Biochemist: A loop phenylalanine, with a tyrosine close by, marks this site on bacterial bis(5'-nucleosyl)-tetraphosphatase [asymmetrical].

The target's sequence is: MKVRTLSAGVVVVRREGNAWRCLLLRAFQYWDSPKGQVEPGEKPIEAAVREVREETGIRELNFFLGHEYMETGPYARGKVARYYLAETPGKHVVLGVNPDLGRPEHQEYRWVSFRRARQLASPRVQRVLEWAEQRLRQAGADAAQASGDHGRSAGAGRS

The starting 66-residue minibinder is: MEEVVRTLRAVIDRMLASPNPRSRRLGRRADAILDRSSAHGGENTDKHQGDHEDMLALIDRYLALQ

Folding the sequences together gives this model.
């Protein structure tokens, strides 16, 4: 299958207590991470950061697990979508508005658990969310092993 | 939902009417995508999402030419 276009985006996560929330945007009926087409002369990571800023207003992204990525596709006439993973410290989102369209390109955003995100996303995007969640779990497991931490009774987080 | 489609149609019509031949070409491509989308049922597939993304990308290229 020929690759005709590459898009780049970021699974954006934030901490909420001991749990992770990920950001999903809805365009029409499709839920996805912020992403968009890589422009000529642009590196995919630069496109991903630009698209997050343009579509959500989020400027602070911490790639604490590096620039590892997952690609999905080819889909829809040879499209490939590359996803990075990054944390943001806040929850403020302003959906981008295209003034010539008179409406935001995305109609809705949500900060959701990975479980809820998988329920909203198509199978293609579900694979991305599973990949991201596994990377976050591995990072959490490595930290717990180093500390020897033993959790107390039930709470809102990872209990 | 009707409002989103109406807005897209209006933008595509402006692209098709542009004096710039490149803008008219982008408009013809976007127009074909919108026509295909209206012919399908409510199936949520990778094809339909990709077509929607392509249409928006064509509009973005047009806006960059302005």
């Amino acid at each position: 299958m020929k690759v005709r276009t590459l898009s780049a985006g970021v699974v954006v996560v934030r901490r909420e207590g001991n749990a992770w929330r990920c950001l999903l945007l809805r365009a029409f009926q499709y839920w996805d991470s912020p992403k968009g087409q890589v422009e000529p002369g642009e590196k995919p990571i630069e496109a991903a950061v630009r698209e997050v800023r343009e579509e959500t207003g989020i400027r602070e992204l911490n790639f604490f697990l590096g620039h590892e990525y997952m690609e999905t596709g080819p889909y829809a006439r040879g499209k490939v979508a590359r996803y990075y993973l990054a944390e943001t410290p806040g929850k403020h989102v302003v959906l981008g508005v295209n003034p010539d369209l008179g409406r935001p390109e995305h109609q809705e955003y949500r900060w959701v658990s990975f479980r809820r995100a998988r329920q909203l996303a198509s199978p293609r995007v579900q694979r991305v969310l599973e990949w991201a969640e596994q990377r976050l779990r591995q990072a959490g497991a490595d930290a717990a092993q180093a500390s020897g931490d033993h959790g107390r009774s039930a709470g809102a987080g990872r209990s | 939902m009707e409002e989103v489609v109406r807005t897209l149609r209006a933008v595509i019509d402006r692209m098709l009417a542009s004096p710039n031949p490149r803008s008219r070409r982008l408009g013809r491509r976007a127009d074909a995508i919108l026509d295909r989308s209206s012919a399908h049922g409510g199936e949520n597939t990778d094809k339909h999402q990709g077509d929607h993304e392509d249409m928006l990308a064509l509009i973005d290229r047009y806006l960059a030419l302005q």

How do they meet?

Structural biologist: Mostly through the binder's third helix, with support from its first. All structures and outcomes here are computed, with no measured affinities behind them. Each step makes substitutions in the template, the best binder so far, and is judged against it. Only a helpful step is carried forward.

Biochemist: What does p.Gly41Ile do, at a loop glycine with no steady target contact?

Structural biologist: It is predicted to be harmless. The isoleucine only grazes target Gln29, probably burying too little surface to matter.

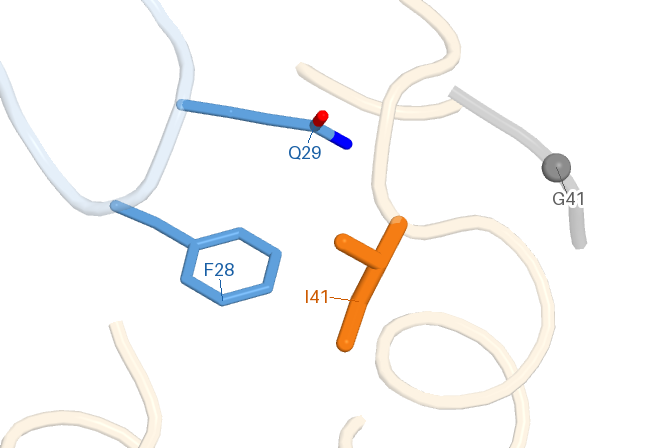
The p.Gly41Ile site near target Phe28 and Gln29, with the old residue gray, the new one orange and the target blue. Throughout, dashed lines are the polar contacts of just the one model drawn; a bond that most other predictions lack is treated as absent in the text.

Biochemist: And p.Ala10Arg + p.Lys47Glu + p.Gly50Asp? Ala10 has no steady partner, Lys47 sits near the like charge of target Arg77, and Gly50 brushes target Tyr75, Ala76 and Lys79.

Structural biologist: Together they are predicted to be harmful. Arg10 and Glu47 make no lasting contact, while Asp50 lies against target Tyr75 and Ala76. Binder Asp46 and Gln49 lose polar links to target Arg124, so filling the glycine's space may displace its neighbours.

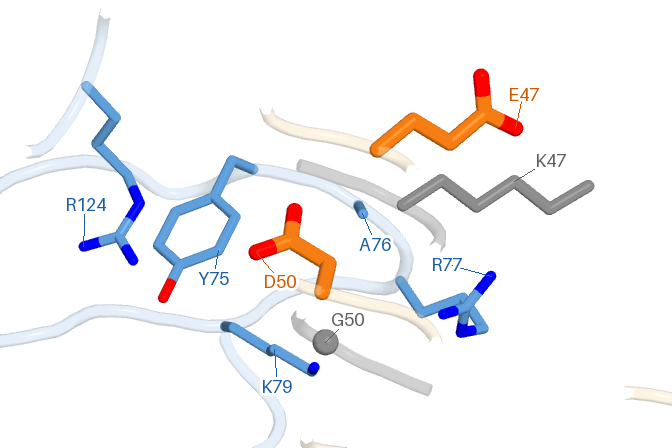
The p.Lys47Glu + p.Gly50Asp sites with target Tyr75, Ala76, Arg77, Lys79 and Arg124.

Biochemist: In p.His48Gly + p.Asp60Ala, the old histidine rests on target Tyr30, and the aspartate lies near target Glu105, another acid. What happens?

Structural biologist: The pair is predicted to be harmless. Gly48 makes a backbone hydrogen bond to target Tyr30, perhaps compensating for the lost ring, and Ala60 just reaches target Asp100.

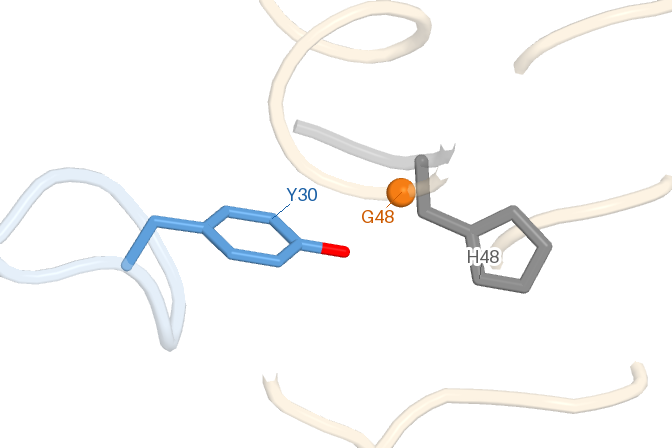
The p.His48Gly site beside target Tyr30.

Biochemist: What about p.Asp60Ala alone, removing that acid near target Glu105?

Structural biologist: That is predicted to be very harmful, leaving no reliable binding pose. The contacts don't explain it, since removing a repulsion should help. The comparison suggests that Gly48 offsets the cost in the previous step.

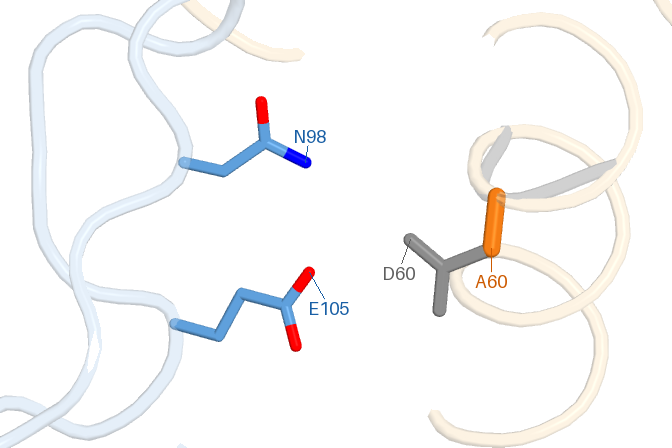
The p.Asp60Ala variant overlaid on the template's pose, near target Asn98 and Glu105.

Biochemist: How about p.His48Phe + p.Ile59Met? His48 leans on target Tyr30, and Ile59 has no regular partner.

Structural biologist: This step is predicted to be strongly harmful, and the binder cannot be placed with confidence. A larger ring may crowd target Tyr30, though the methionine could also be responsible.

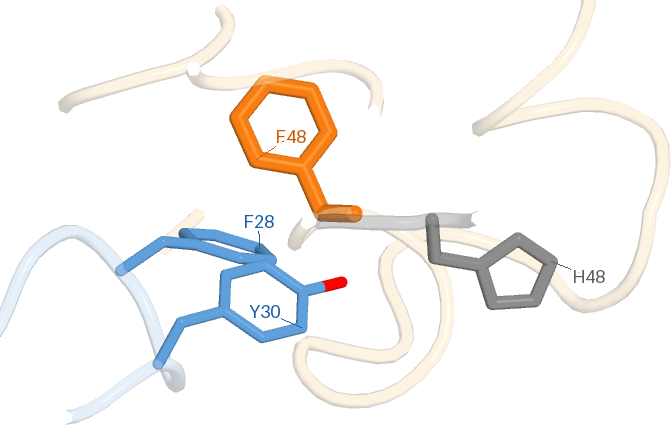
The p.His48Phe site overlaid on the template's pose, beside target Phe28 and Tyr30.

Biochemist: Take p.Glu3Tyr + p.Asp46Ser + p.Leu63Lys. Glu3 forms a salt bridge with target Arg103, Asp46 pairs with target Arg124 and touches Tyr75, and Leu63 meets target Asp100.

Structural biologist: They are predicted to be very harmful, with no convincing complex. Removing acids that face arginines is a plausible cause, but no substitution is isolated.

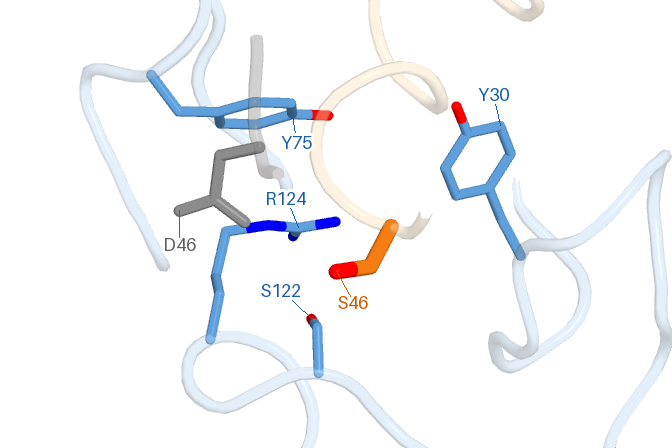
The p.Asp46Ser site overlaid on the template's pose, among target Tyr30, Tyr75, Ser122 and Arg124.

Biochemist: And p.Asp54Tyr, where the aspartate forms a salt bridge with target Lys79?

Structural biologist: It is predicted to be harmful. The binder adopts a different pose, with the tyrosine against target Phe28, Leu101 and Arg103 through Glu105. Those contacts apparently fail to repay the loss of the charge pair and the original arrangement.

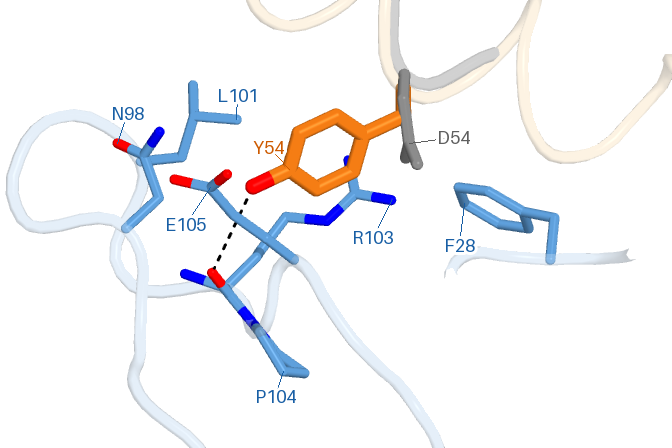
The p.Asp54Tyr site in the new pose, with target Phe28, Leu101, Arg103, Pro104 and Glu105.

Biochemist: What of p.Gly41Ile + p.Lys47Gln + p.His48Gly? Gly41 is unengaged, Lys47 is near target Arg77, and His48 rests on target Tyr30.

Structural biologist: The combination is predicted to be very helpful and becomes the template. Ile41 settles against target Phe28, Gln47 meets target Ala76, and Gly48 makes its backbone hydrogen bond to target Tyr30. Less repulsion and less bulk may allow a closer approach, bringing the isoleucine, which gains nothing alone, onto the aromatic ring. The credit belongs to the set.

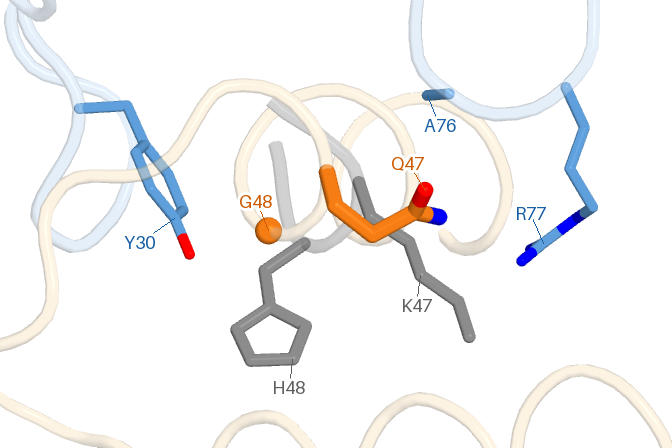
The p.Lys47Gln + p.His48Gly sites with target Tyr30, Ala76 and Arg77.

Biochemist: Then p.Leu8Asn + p.Ser38Val, in the first and second helices, where neither old residue steadily touches the target?

Structural biologist: These are predicted to be helpful, and both are kept. Neither new residue holds a target contact, so the effect is presumably indirect. Binder Ser37 gains target Phe28 and binder His52 gains target Ala27, although binder Glu3 gives up its salt bridge to target Arg103.

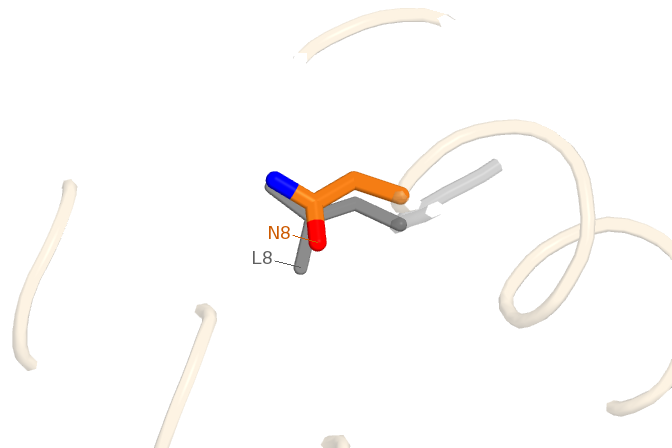
The p.Leu8Asn site, with no target residue close enough to draw.

Biochemist: What about p.Asn44Tyr + p.Ile59Tyr? Loop residue Asn44 hydrogen-bonds to the target backbone at Leu120 and Ala121, and Ile59 now touches target Arg103.

Structural biologist: The pair is predicted to be harmless, so the template stays. Tyr44 lies against target Gln29 and Tyr59 against target Leu101. New packing seems to balance the lost hydrogen bonds.

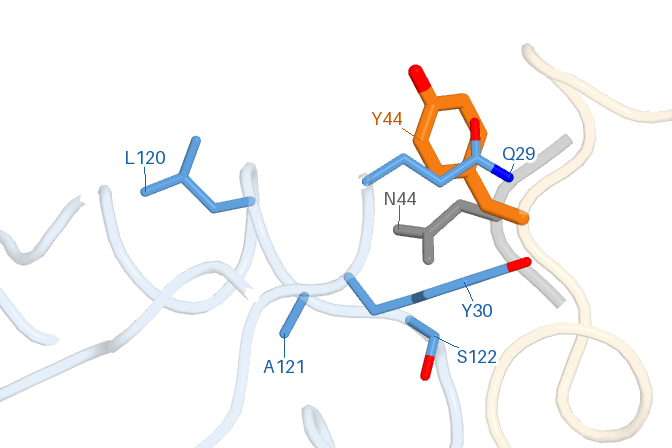
The p.Asn44Tyr site with target Gln29, Tyr30, Leu120, Ala121 and Ser122.

Biochemist: How does p.Asp60Ala fare on this template, where Asp60 touches target Leu101 and forms a salt bridge with target Arg103?

Structural biologist: Here it is predicted to be helpful, and it is carried forward. Ala60 nestles against target Asp100, while binder Thr7 and Asn8 take up target Arg103. A small neutral side chain may suit the spot once the first helix can engage that arginine this way. The same substitution is very harmful in the starting design, so context matters.

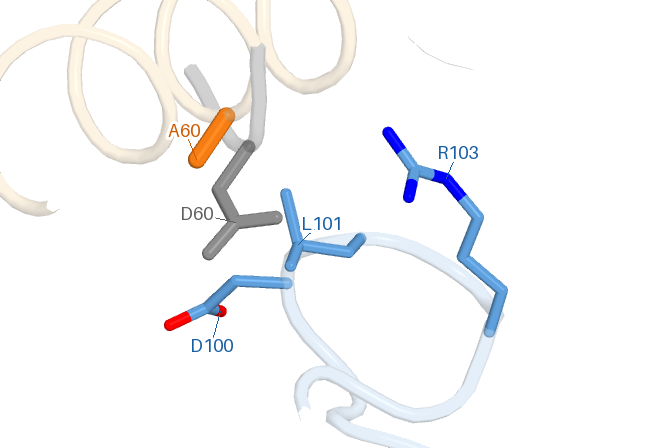
The p.Asp60Ala site with target Asp100, Leu101 and Arg103.

Biochemist: And p.Leu56Pro + p.Ile59Val + p.Leu63Val? All the old residues press on target Leu101, and Leu56 also reaches target Glu105.

Structural biologist: That is predicted to be severely harmful, and no dependable pose emerges. Proline probably disrupts the third helix, while the shorter valines would cover the target leucine less well.

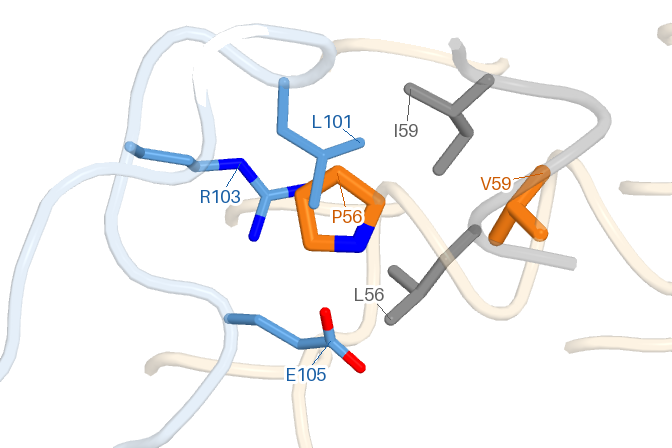
The p.Leu56Pro + p.Ile59Val sites overlaid on the template's pose, with target Leu101, Arg103 and Glu105.

Biochemist: What does p.Ile41Phe do, given that the isoleucine sits on target Phe28?

Structural biologist: It is predicted to be harmless, and isoleucine stays. Phe41 touches target Phe28 and Gln29, but binder His40 loses its backbone hydrogen bond to that glutamine. Either hydrophobic side chain seems to serve.

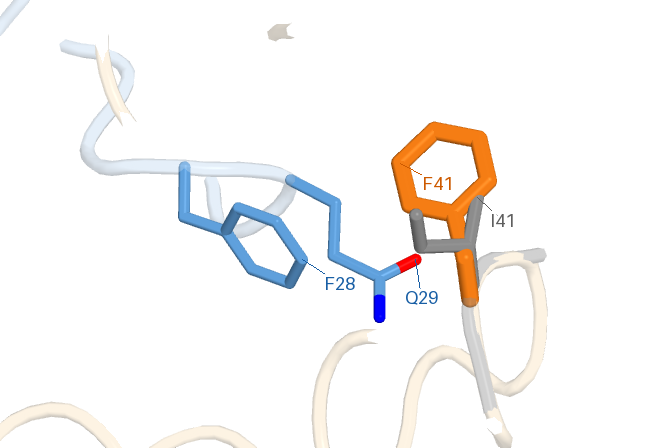
The p.Ile41Phe site beside target Phe28 and Gln29.

Biochemist: Consider p.Asn8Tyr + p.Thr45Leu. Asn8 hydrogen-bonds to target Arg103, and loop residue Thr45 skims target Tyr30 and Ser122.

Structural biologist: This pair is predicted to be very harmful. Leu45 sits more firmly on the same partners, but Tyr8 only brushes the target and lacks the hydrogen bond. Binder His40 and Asn44 lose hydrogen bonds too, suggesting that added bulk unsettles the loop.

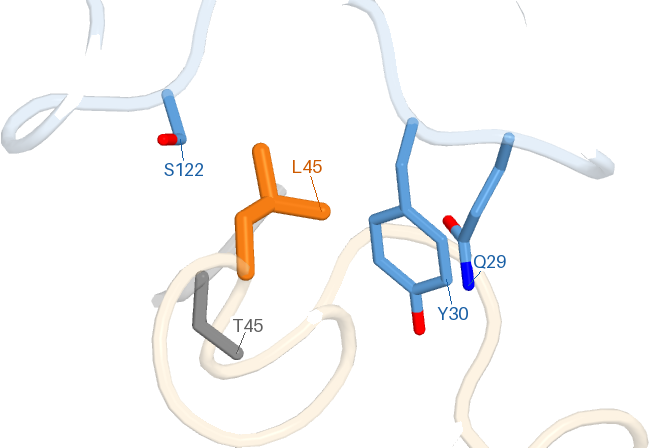
The p.Thr45Leu site with target Gln29, Tyr30 and Ser122.

Biochemist: And p.Asp46His + p.Glu53Gln? Asp46 hydrogen-bonds to target Ser122 and the Arg124 backbone. Glu53, though near target Asp32, bridges target Lys35 and Lys79 and hydrogen-bonds to target Tyr75.

Structural biologist: They are predicted to be strongly harmful, leaving the binder without a trustworthy placement. Glutamine cannot form salt bridges, and histidine probably fits the aspartate's niche poorly. Either could dominate.

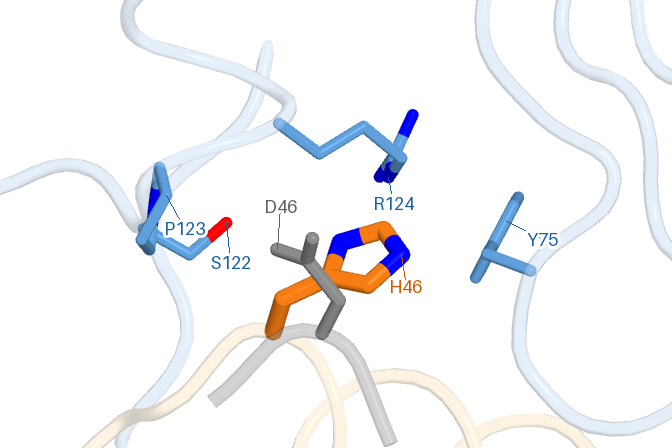
The p.Asp46His site overlaid on the template's pose, with target Tyr75, Ser122, Pro123 and Arg124.

Biochemist: What about p.Thr45Ala + p.Leu63Val, with Thr45 skimming target Tyr30 and Ser122, and Leu63 on target Leu101?

Structural biologist: The step is predicted to be very harmful. Ala45 keeps the light contacts, but Val63 scarcely reaches target Asp100 and Leu101, and binder Ser37 and Ile41 come off target Phe28. Shortening these side chains may shift the whole binder.

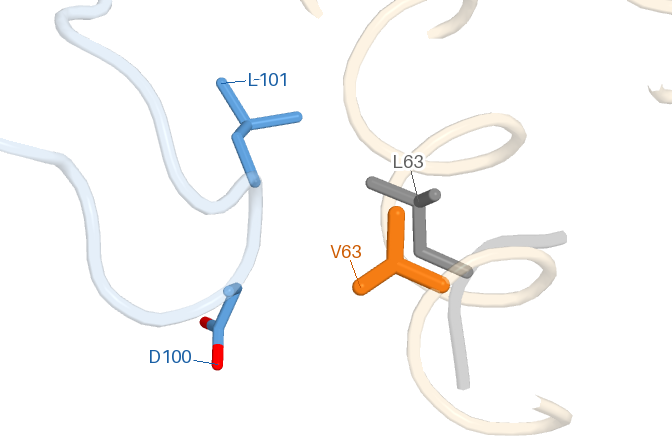
The p.Leu63Val site near target Asp100 and Leu101.

Biochemist: Take p.Gln49His + p.His52Leu + p.Leu63Lys. Gln49 lies on target Tyr30 and hydrogen-bonds to target Asp32 and Arg124. His52 covers target Ala27, Phe28 and Tyr30, and Leu63 meets target Leu101.

Structural biologist: The set is predicted to be harmful. Leu52 and Lys63 keep their partners, and His49 touches target Tyr30 and Asp32 without the glutamine's hydrogen bonds. That loss may contribute, as may binder Val5, Ser37 and Ile41 leaving target Phe28.

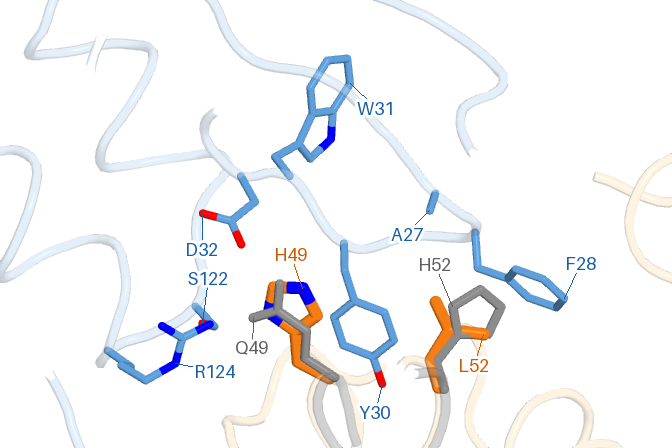
The p.Gln49His + p.His52Leu sites with target Ala27, Phe28, Tyr30, Asp32 and Arg124.

Biochemist: And p.His52Asn alone, replacing that ring over target Ala27, Phe28 and Tyr30?

Structural biologist: It is predicted to be harmless, and histidine stays. Asn52 retains only target Tyr30, so the ring's wider reach appears dispensable.

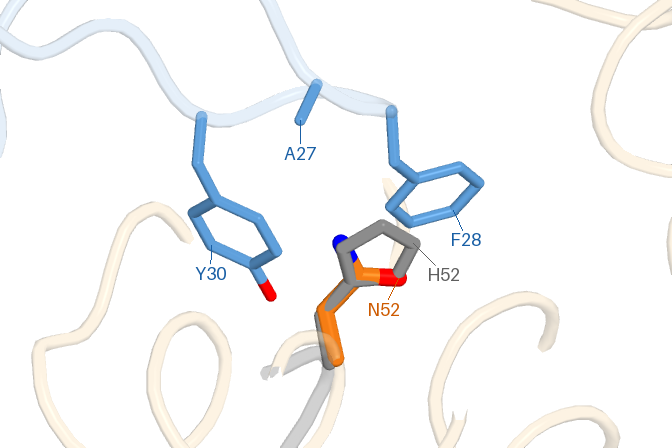
The p.His52Asn site with target Ala27, Phe28 and Tyr30.

Biochemist: Which design comes out best overall?

Structural biologist: The one carrying p.Leu8Asn + p.Ser38Val + p.Gly41Ile + p.Lys47Gln + p.His48Gly + p.Asp60Ala. It is predicted to be far better than the start, with a confidently modelled interface.

Its sequence is: MEEVVRTNRAVIDRMLASPNPRSRRLGRRADAILDRSVAHIGENTDQGQGDHEDMLALIARYLALQ

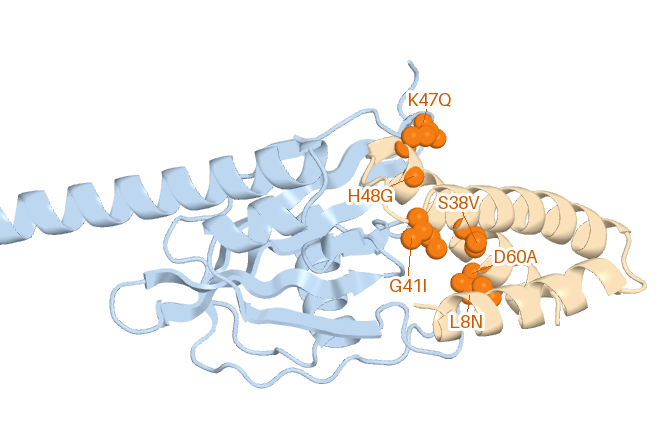
The whole final complex, target pale blue and binder pale orange, with side chains that differ from the start as orange spheres.

Biochemist: So what does this target want from a binder?

Structural biologist: The predictions favor hydrophobic cover for target Phe28, from isoleucine or phenylalanine at binder position 41, and for target Leu101, from binder Leu56, Ile59 and Leu63. They favor a neutral residue at binder position 47 together with glycine at 48, whose backbone meets target Tyr30. With those in place and binder Asn8 available to target Arg103, alanine suits position 60.

The favored polar anchors are binder Asp46 at target Ser122 and Arg124, binder Gln49 at target Asp32 and Arg124, and binder acids at 53 and 54 facing the target's lysines. Binder positions 44 and 52 look more tolerant. Much of the evidence comes from combined substitutions, but it argues against removing those anchors, putting proline in the third helix, shortening the side chains around target Leu101, or adding bulk at binder positions 48 and 50.